# A nanobody against Rhodospirillales holo-ACP synthase

A phenylalanine on a helix is the only aromatic side chain in this site on holo-[acyl-carrier-protein] synthase from Rhodospirillales. The site also takes in neighbouring loops and strands. The binder is a 117-residue nanobody, numbered sequentially along its chain. Every structure and binding effect described here is computed, not measured.

Target sequence: MIIGIGTDIVDIERIEKVLNRFGERFVRRVFTAEERARAAQSATPAAVYAKRWAAKEACWKALGGGSKQGIKWHDFVVTNAAHGEPVITLNGFAATHLAAQVGSGQTAHIRVSISDERRMVVAFVVISVDPKIPLNLA

Starting nanobody: QVQLQESGGGLVQPGGSLRLSCAASGSVSSINDMGWYRQAPGKQRELVAAISRGGSTFYADSVKGRFTISRDNAKNTVYLQMNSLKPEDTAVYYCTATTSIRLTYYWGQGTQVTVSS

Folding the sequences together gives this model.
């Protein structure tokens, strides 16, 4: 069952401007060391950062309503699977916040898709919960 | 695989104190974060406080300075010390736990806290 959906669109030029103005301080605040290392190895670091920022923003929106105080950008960790597919891992109080939407003994799953065209990046996140096995066996 | 049992709720006058406890049993080695939600009649559940296995804490603005969360990892128990209680703190308080590898969630049954003169 889908419990949350989020999307975000990012102009790579906006990311370039933020990187030029704030540099290392911005990337350390938003991105993990692993995420920064991946971007540093790219010919186009701003595009890598833009994709990951869009994914984090989309996931933030997918968490739904209520207070999101205490959630940090590092709580959303964006990596790639073996064939390049983006993966989001949810840590810290971002994971705790999601509890309000997940029943006892249930597992939440986060799926992300990222696409880009020219200078624009879009990320789409779905959060789902496994169906419970019915207990009506009597 | 994890059971959570709350205790320590009750009726208290404004300005009073209560200490909630939540004991975890079962597959407790998988637990990372533990915390407290509350739900007042007609309102959505809200996260009140949380604590990681490593001791990092979070508090909602509405309880900062008044509530303290702590954790005894040897007993797999989380505590919520609630001081300077107000009528607005009246709610059912639920313990929650989250696993670190999978996002598997567990809830207790809840304990009533009533703050009234």
């Amino acid at each position: 069952m889908i419990i949350g959906i989020g999307t975000d669109i990012v102009d790579i030029e906006r990311i370039e401007k933020v990187l030029n103005r704030f540099g290392e301080r911005f990337v350390r605040r938003v991105f993990t060391a692993e995420e920064r290392a991946r971007a540093a190895q790219s010919a186009t670091p701003a595009a890598v950062y833009a994709k990951r920022w869009a994914a984090k923003e989309a996931c933030w929106k997918a968490l739904g309503g209520g207070s999101k105080q205490g959630i940090k950008w590092h709580d959303f960790v964006v990596t790639n699977a073996a064939h390049g597919e983006p993966v989001i891992t949810l840590n810290g109080f971002a994971a705790t916040h999601l509890a309000a939407q997940v029943g006892s003994g249930q597992t939440a799953h986060i799926r992300v898709s990222i696409s880009d065209e020219r200078r624009m990046v879009v990320a789409f996140v779905v959060i789902s919960v496994d169906p419970k096995i019915p207990l009506n066996l009597a | 695989q994890v059971q959570l049992q709350e205790s320590g709720g009750g009726l208290v006058q404004p300005g009073g104190s209560l200490r909630l406890s939540c004991a975890a049993s079962g597959s407790v080695s998988s637990i990372n974060d533990m915390g407290w939600y509350r739900q007042a009649p007609g309102k959505q559940r809200e996260l009140v406080a949380a604590i990681s296995r490593g001791g990092s804490t979070f508090y909602a603005d509405s309880v900062k300075g008044r509530f303290t969360i702590s954790r005894d990892n040897a007993k797999n128990t989380v505590y919520l010390q609630m001081n300077s209680l107000k009528p607005e703190d009246t709610a059912v308080y639920y313990c929650t736990a989250t696993t670190s590898i999978r996002l598997t969630y567990y809830w207790g049954q809840g304990t009533q806290v009533t703050v009234s003169s």

All substitutions are in the nanobody. Each mutant is built on and compared with the incumbent, the best design so far.

## S52T+S100L+I101R

Against the target, this mutant is predicted to perform better than the starting design, and it becomes the incumbent. In CDR2, Ser52 has no steady contact, whereas threonine, with its extra methyl, packs on target Phe93. CDR3 positions 100 and 101 make no steady contact before or after. With three substitutions together, the cause remains open.

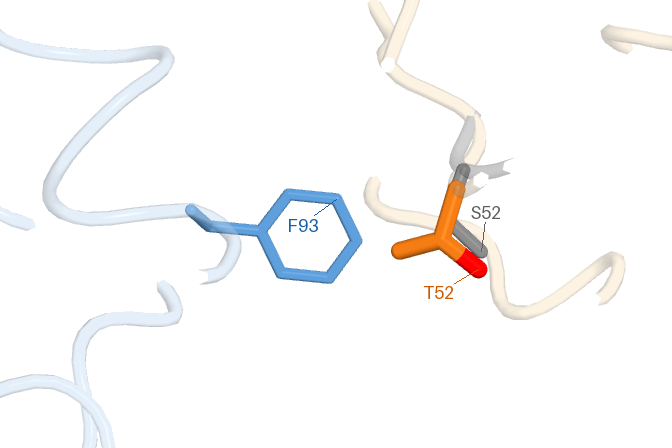
Close-up of S52T by target Phe93, with the old side chain gray, the new one orange and the target blue. In every panel, a dashed line is a polar contact in that particular model; the text follows the consensus of the predictions, so the two can differ.

## Y105I+Y106V

The predicted affinity comes out far behind the incumbent's. In CDR3, Tyr105 packs on target Ala95, Leu98, Ala99 and Val102, hydrogen-bonds to the Ala95 backbone, and pairs its own backbone with target Gly105 and Gln106. Tyr106 rests on target Gly105. The mutant has no reliable modelled pose, perhaps because short, branched side chains cannot fill that space.

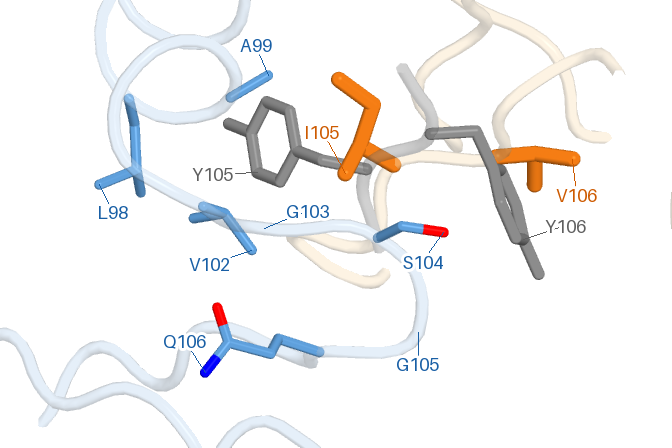
Y105I+Y106V with target Leu98, Ala99 and Val102 through Gln106.

## D33V+F58L+Y105F

This combination is predicted to reduce affinity. In CDR1, Asp33 grazes target Gly92 and Thr96, while valine packs on Phe93. Leu58 in CDR2 keeps the phenylalanine's contacts with target Gln69, Gly70 and Phe93. Phe105 retains the packing and backbone pairing but lacks the hydroxyl that bonds to target Ala95, a plausible cost. Framework Tyr37 also loses its bond to target His97.

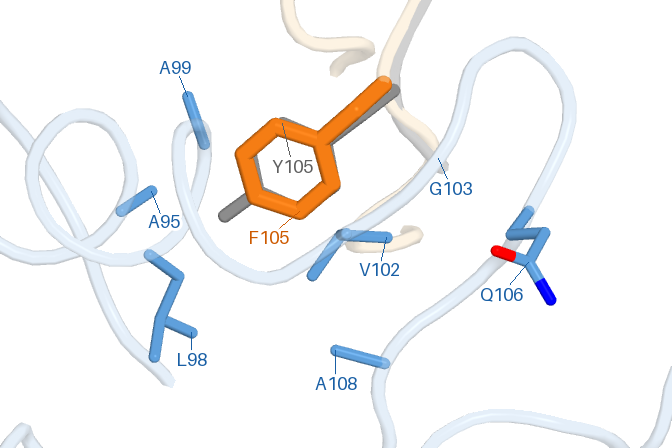
Y105F with target Ala95, Leu98, Ala99 and Val102.

## D33N+T98V

Next is D33N+T98V. It is predicted to help binding and becomes the incumbent. Where Asp33 only brushes the target, Asn33 hydrogen-bonds to the Gly92 backbone and to Thr96. In CDR3, Val98 gives up threonine's faint contact with target Ala95. An amide can both donate and accept hydrogen bonds, which may suit this spot, but neither substitution is tested alone.

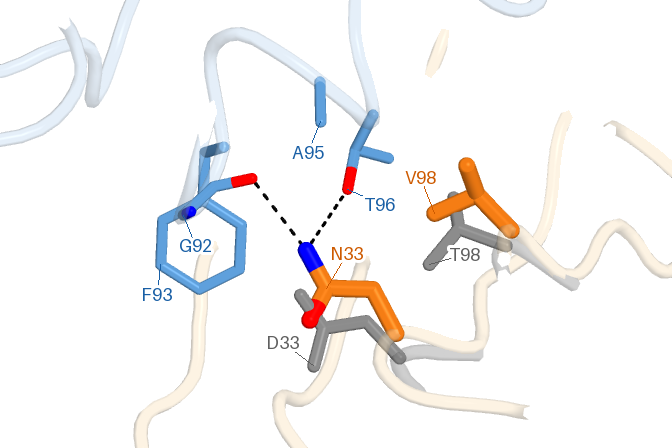
D33N+T98V with target Gly92, Phe93, Ala95 and Thr96.

## F58Y+L100I+L103R

This mutant is predicted to perform far worse than the incumbent. Tyr58 keeps the existing contacts, and Ile100 loses only glancing ones around target Leu90. In CDR3, Leu103 packs on target Leu90, Ala108 and Ile110. Arginine keeps the backbone bond to Ala108 but no longer packs on it, and its charge probably suits this hydrophobic patch poorly.

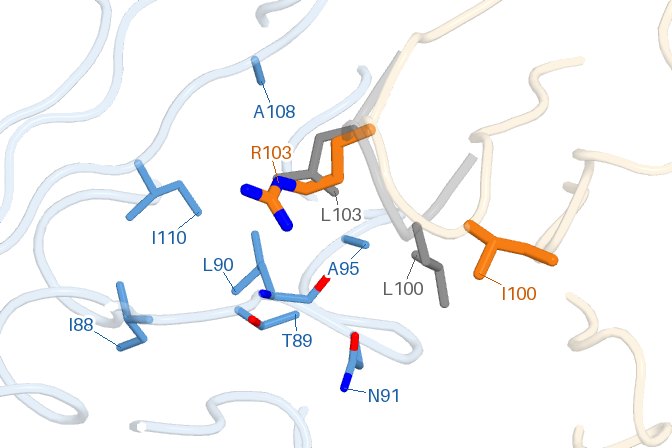
L103R+L100I with target Leu90, Asn91, Ala95, Ala108 and Ile110.

## T52S+L100S

The modelled affinity comes out even, and the incumbent stays. Ser52 only skims target Phe93, although binder Ser56 now packs there, and Ser100 has no steady contact. Reverting these earlier substitutions costs nothing evident, so neither Thr52 nor Leu100 looks essential.

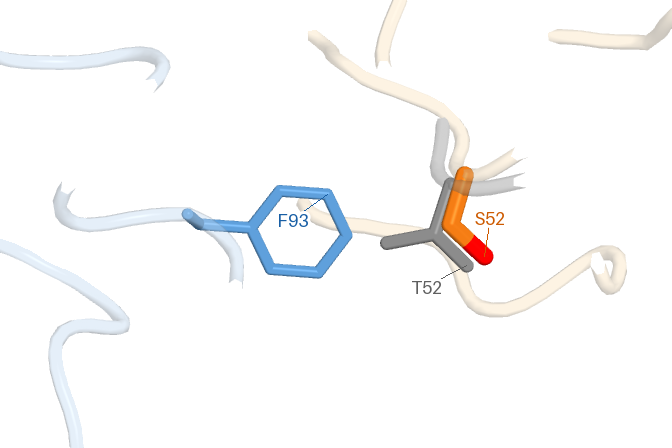
T52S beside target Phe93.

## A50P+Y106F

This pair is predicted to preserve affinity, leaving the incumbent in place. In CDR2, proline packs on target Phe93 and Thr96 as Ala50 does. Phe106 still lies on target Gly105, suggesting that this tyrosine's hydroxyl is dispensable.

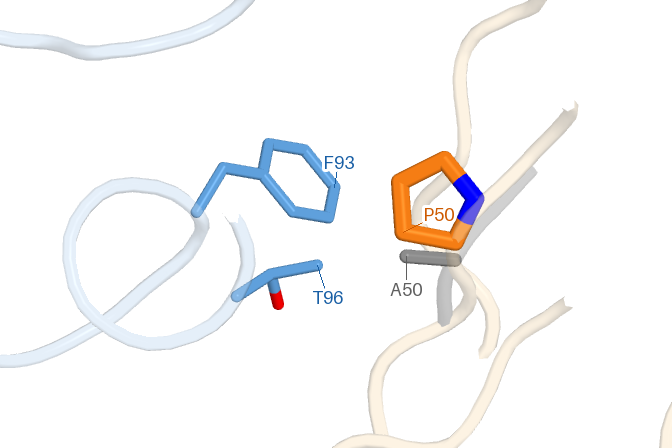
A50P with target Phe93 and Thr96.

## N33S+Y105W

Now consider N33S+Y105W. It is predicted to hurt binding severely, and no dependable pose emerges. Serine may be too short for Asn33's bonds to target Gly92 and Thr96. Tryptophan is bulkier than Tyr105 and lacks its hydroxyl. Either could be responsible.

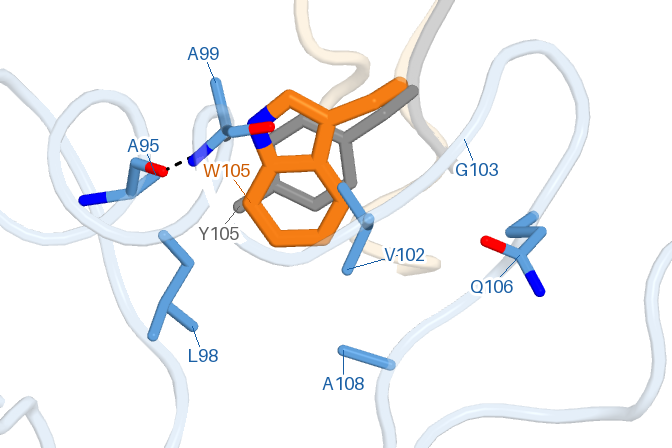
Y105W with target Ala95, Leu98, Ala99 and Val102.

## I51K+L103M

The computed performance is worse than the incumbent's. CDR2 position 51 hardly meets target Phe93 as either isoleucine or lysine. Met103 keeps the backbone bond and the packing on target Leu90, but trades packing on Ala108 and Ile110 for Ala95. Leucine's branched shape may matter as well as its hydrophobicity.

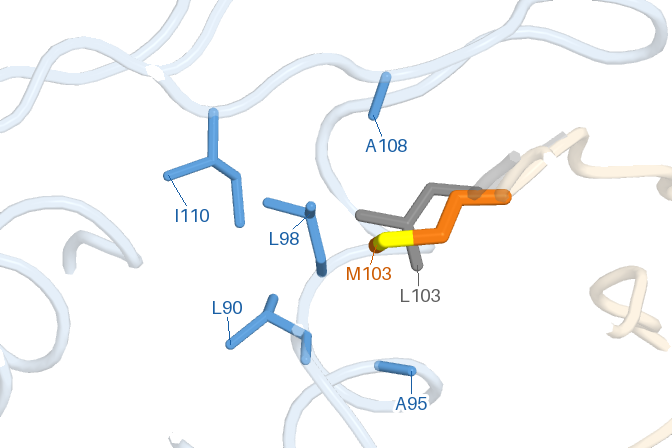
L103M with target Leu90, Ala95, Ala108 and Ile110.

## A50S+Y105K

The expected affinity falls far behind, and the model cannot place the nanobody with confidence. Serine adds a polar group where Ala50 meets target Phe93 and Thr96. Lysine replaces the Tyr105 ring with a flexible, charged chain, probably a poor partner for target Leu98 and Val102.

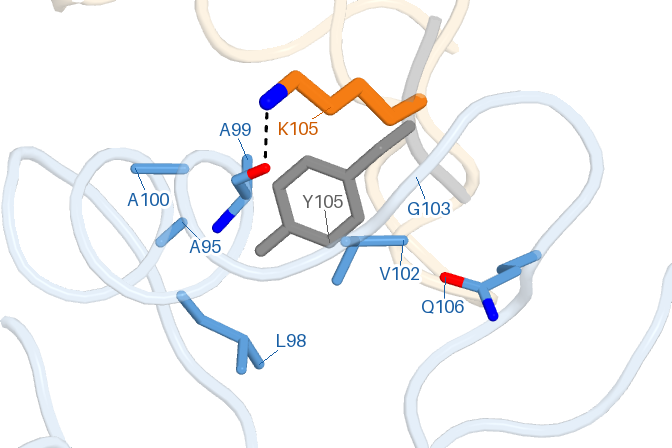
Y105K with target Ala95, Leu98, Ala99 and Val102.

## N32A+F58L+L100I

These substitutions are predicted to preserve affinity, so the incumbent stands. CDR1 position 32 has no steady contact either way, and Ile100 again loses only marginal ones. Leu58 loses target Gly70 but holds Gln69 and Phe93. A ring seems optional here, making F58L a less likely cause of the earlier decline with D33V+F58L+Y105F.

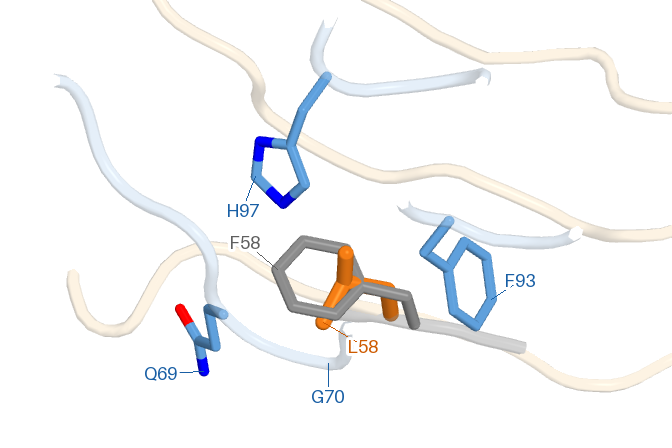
F58L with target Gln69, Gly70, Phe93 and His97.

## I51S+T52R

Take I51S+T52R next. It leaves predicted binding about the same and is not carried forward. Ser51, like isoleucine, only grazes target Phe93. Arg52 keeps threonine's packing on Phe93 and adds Gly92, so this position appears to have room for a long, charged side chain.

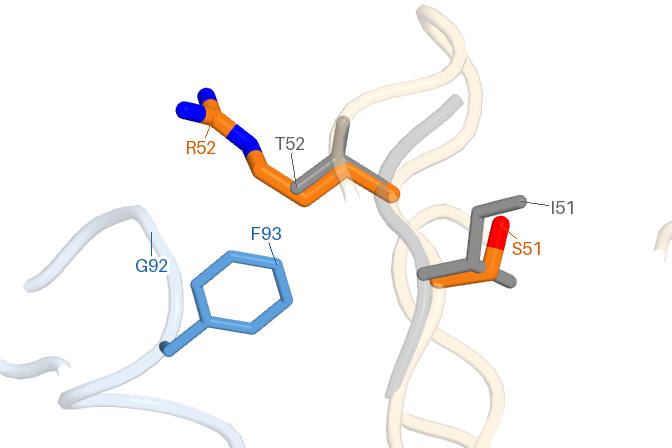
T52R+I51S with target Gly92 and Phe93.

## A50F+L103T

This mutant is predicted to perform far worse, and its pose is uncertain. Phenylalanine may crowd target Phe93 and Thr96, where Ala50 already makes contact. Threonine is shorter and more polar than Leu103 and may not span the target's patch from Leu90 to Ile110.

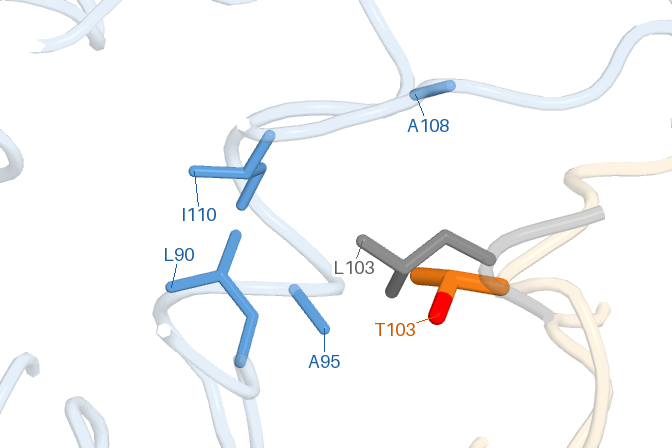
L103T laid onto the earlier design's pose, with target Leu90, Ala95, Ala108 and Ile110.

## Y105Q+Y106Q

The computed affinity trails the incumbent's by a wide margin, with no trustworthy pose. Glutamine can hydrogen-bond, but it probably cannot replace the broad ring surfaces that Tyr105 presents to the target helix and Tyr106 to target Gly105.

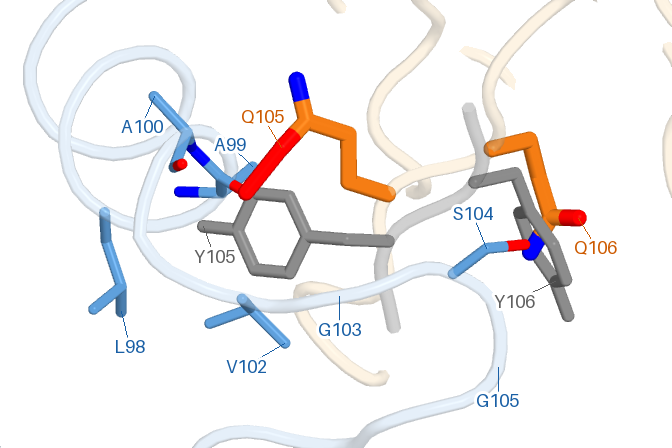
Y105Q+Y106Q with target Leu98, Ala99, Val102 and Gly105.

## T57I+Y105R

This pair is predicted to reduce affinity sharply, and no convincing pose is found. Thr57 in CDR2 has only a faint contact with target Phe93 to lose. The likelier cause is arginine, which brings charge to the nonpolar surface that Tyr105 covers.

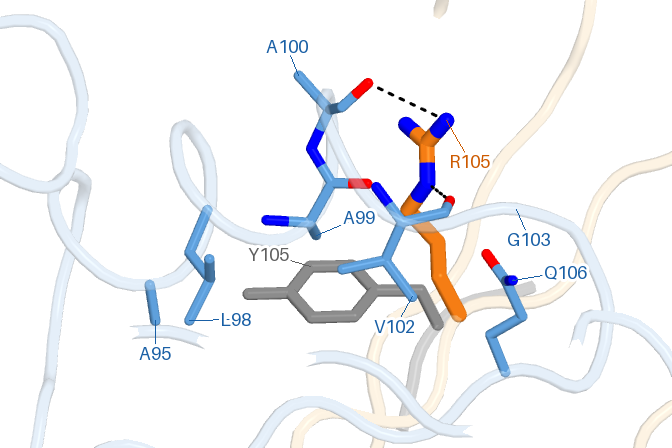
Y105R with target Ala95, Leu98, Ala99 and Val102.

## T57V+Y105L

Turning to T57V+Y105L, it is predicted to hurt binding badly. Val57 skims target Phe93 just as threonine does. Leu105 keeps the backbone pairing and packs on target Leu98, Ala99 and Val102, but loses both the packing and the hydrogen bond at Ala95. Hydrophobicity without tyrosine's reach appears insufficient.

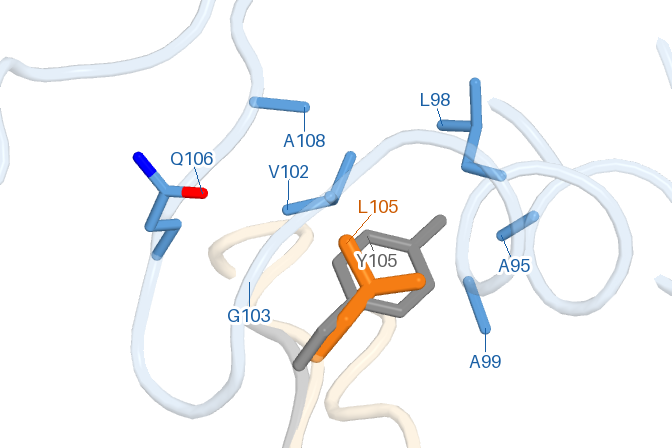
Y105L with target Ala95, Leu98, Ala99 and Val102.

## N33D+F58Y+L100Q

The modelled performance is on par with the incumbent, which stays. Asp33 keeps the bond to target Gly92 but loses the one to Thr96, so asparagine's advantage is uncertain. Tyr58 retains its contacts, and Gln100 has no steady ones. With F58Y tolerated here and L100I earlier, L103R is the likely source of the large predicted loss in their shared mutant.

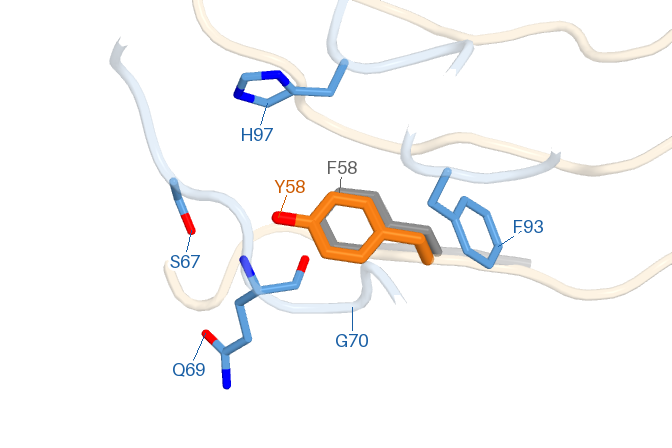
F58Y with target Gln69, Gly70, Phe93 and His97.

## A50W+Y105L

The predicted affinity comes out far behind, without a reliable pose. Leucine again removes the ring and hydroxyl of Tyr105. Because T57V+Y105L keeps a pose, tryptophan may add a clash where Ala50 meets target Phe93 and Thr96.

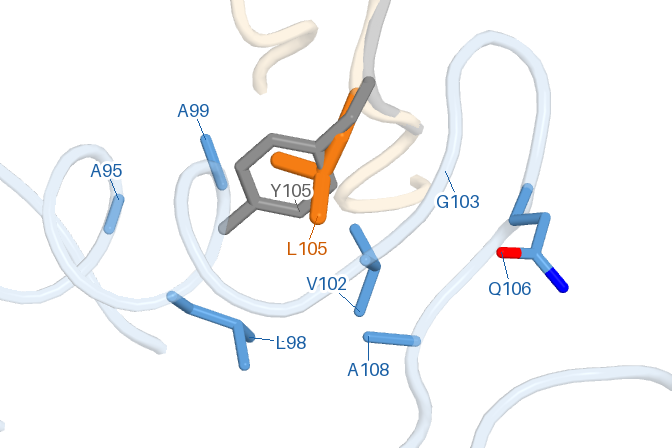
Y105L with target Ala95, Leu98, Ala99 and Val102.

## What the predictions favor

The best design carries D33N+S52T+T98V+S100L+I101R. It is predicted to bind better than the starting nanobody, with a confidently modelled interface.

Final nanobody: QVQLQESGGGLVQPGGSLRLSCAASGSVSSINNMGWYRQAPGKQRELVAAITRGGSTFYADSVKGRFTISRDNAKNTVYLQMNSLKPEDTAVYYCTAVTLRRLTYYWGQGTQVTVSS

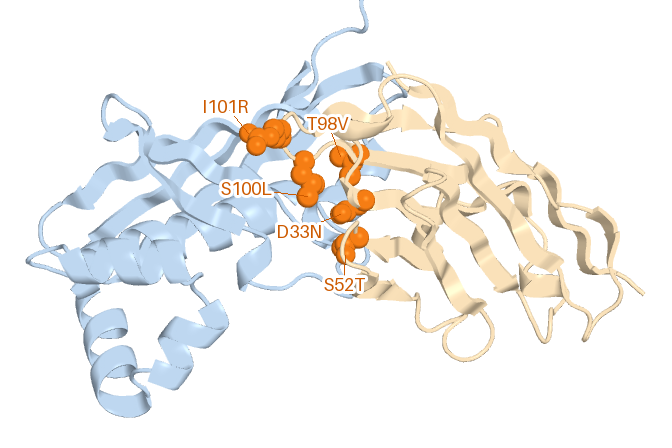
The final complex, with the target pale blue, the binder pale orange and side chains that differ from the start as orange spheres.

The predictions favor keeping two CDR3 anchors. Binder Tyr105 covers target Ala95, Leu98, Ala99 and Val102, with its hydroxyl bonded to the Ala95 backbone. Binder Leu103 fits target Leu90, Ala108 and Ile110. Both also pair backbones with the target strand. Every mutant that changes either fares worse, though always alongside other substitutions.

Around target Phe93 and Thr96, the models favor a compact residue at binder position 50 and a hydrogen-bonding asparagine or aspartate at 33. Binder position 58 accepts phenylalanine, tyrosine or leucine, 106 accepts tyrosine or phenylalanine, and 52 and 100 are permissive. Framework Tyr37, Leu47, Asp61 and Trp107 also contact the target but are untested.

The predictions argue against charge at either anchor, any replacement of binder Tyr105 tried here, and probably large rings at binder position 50.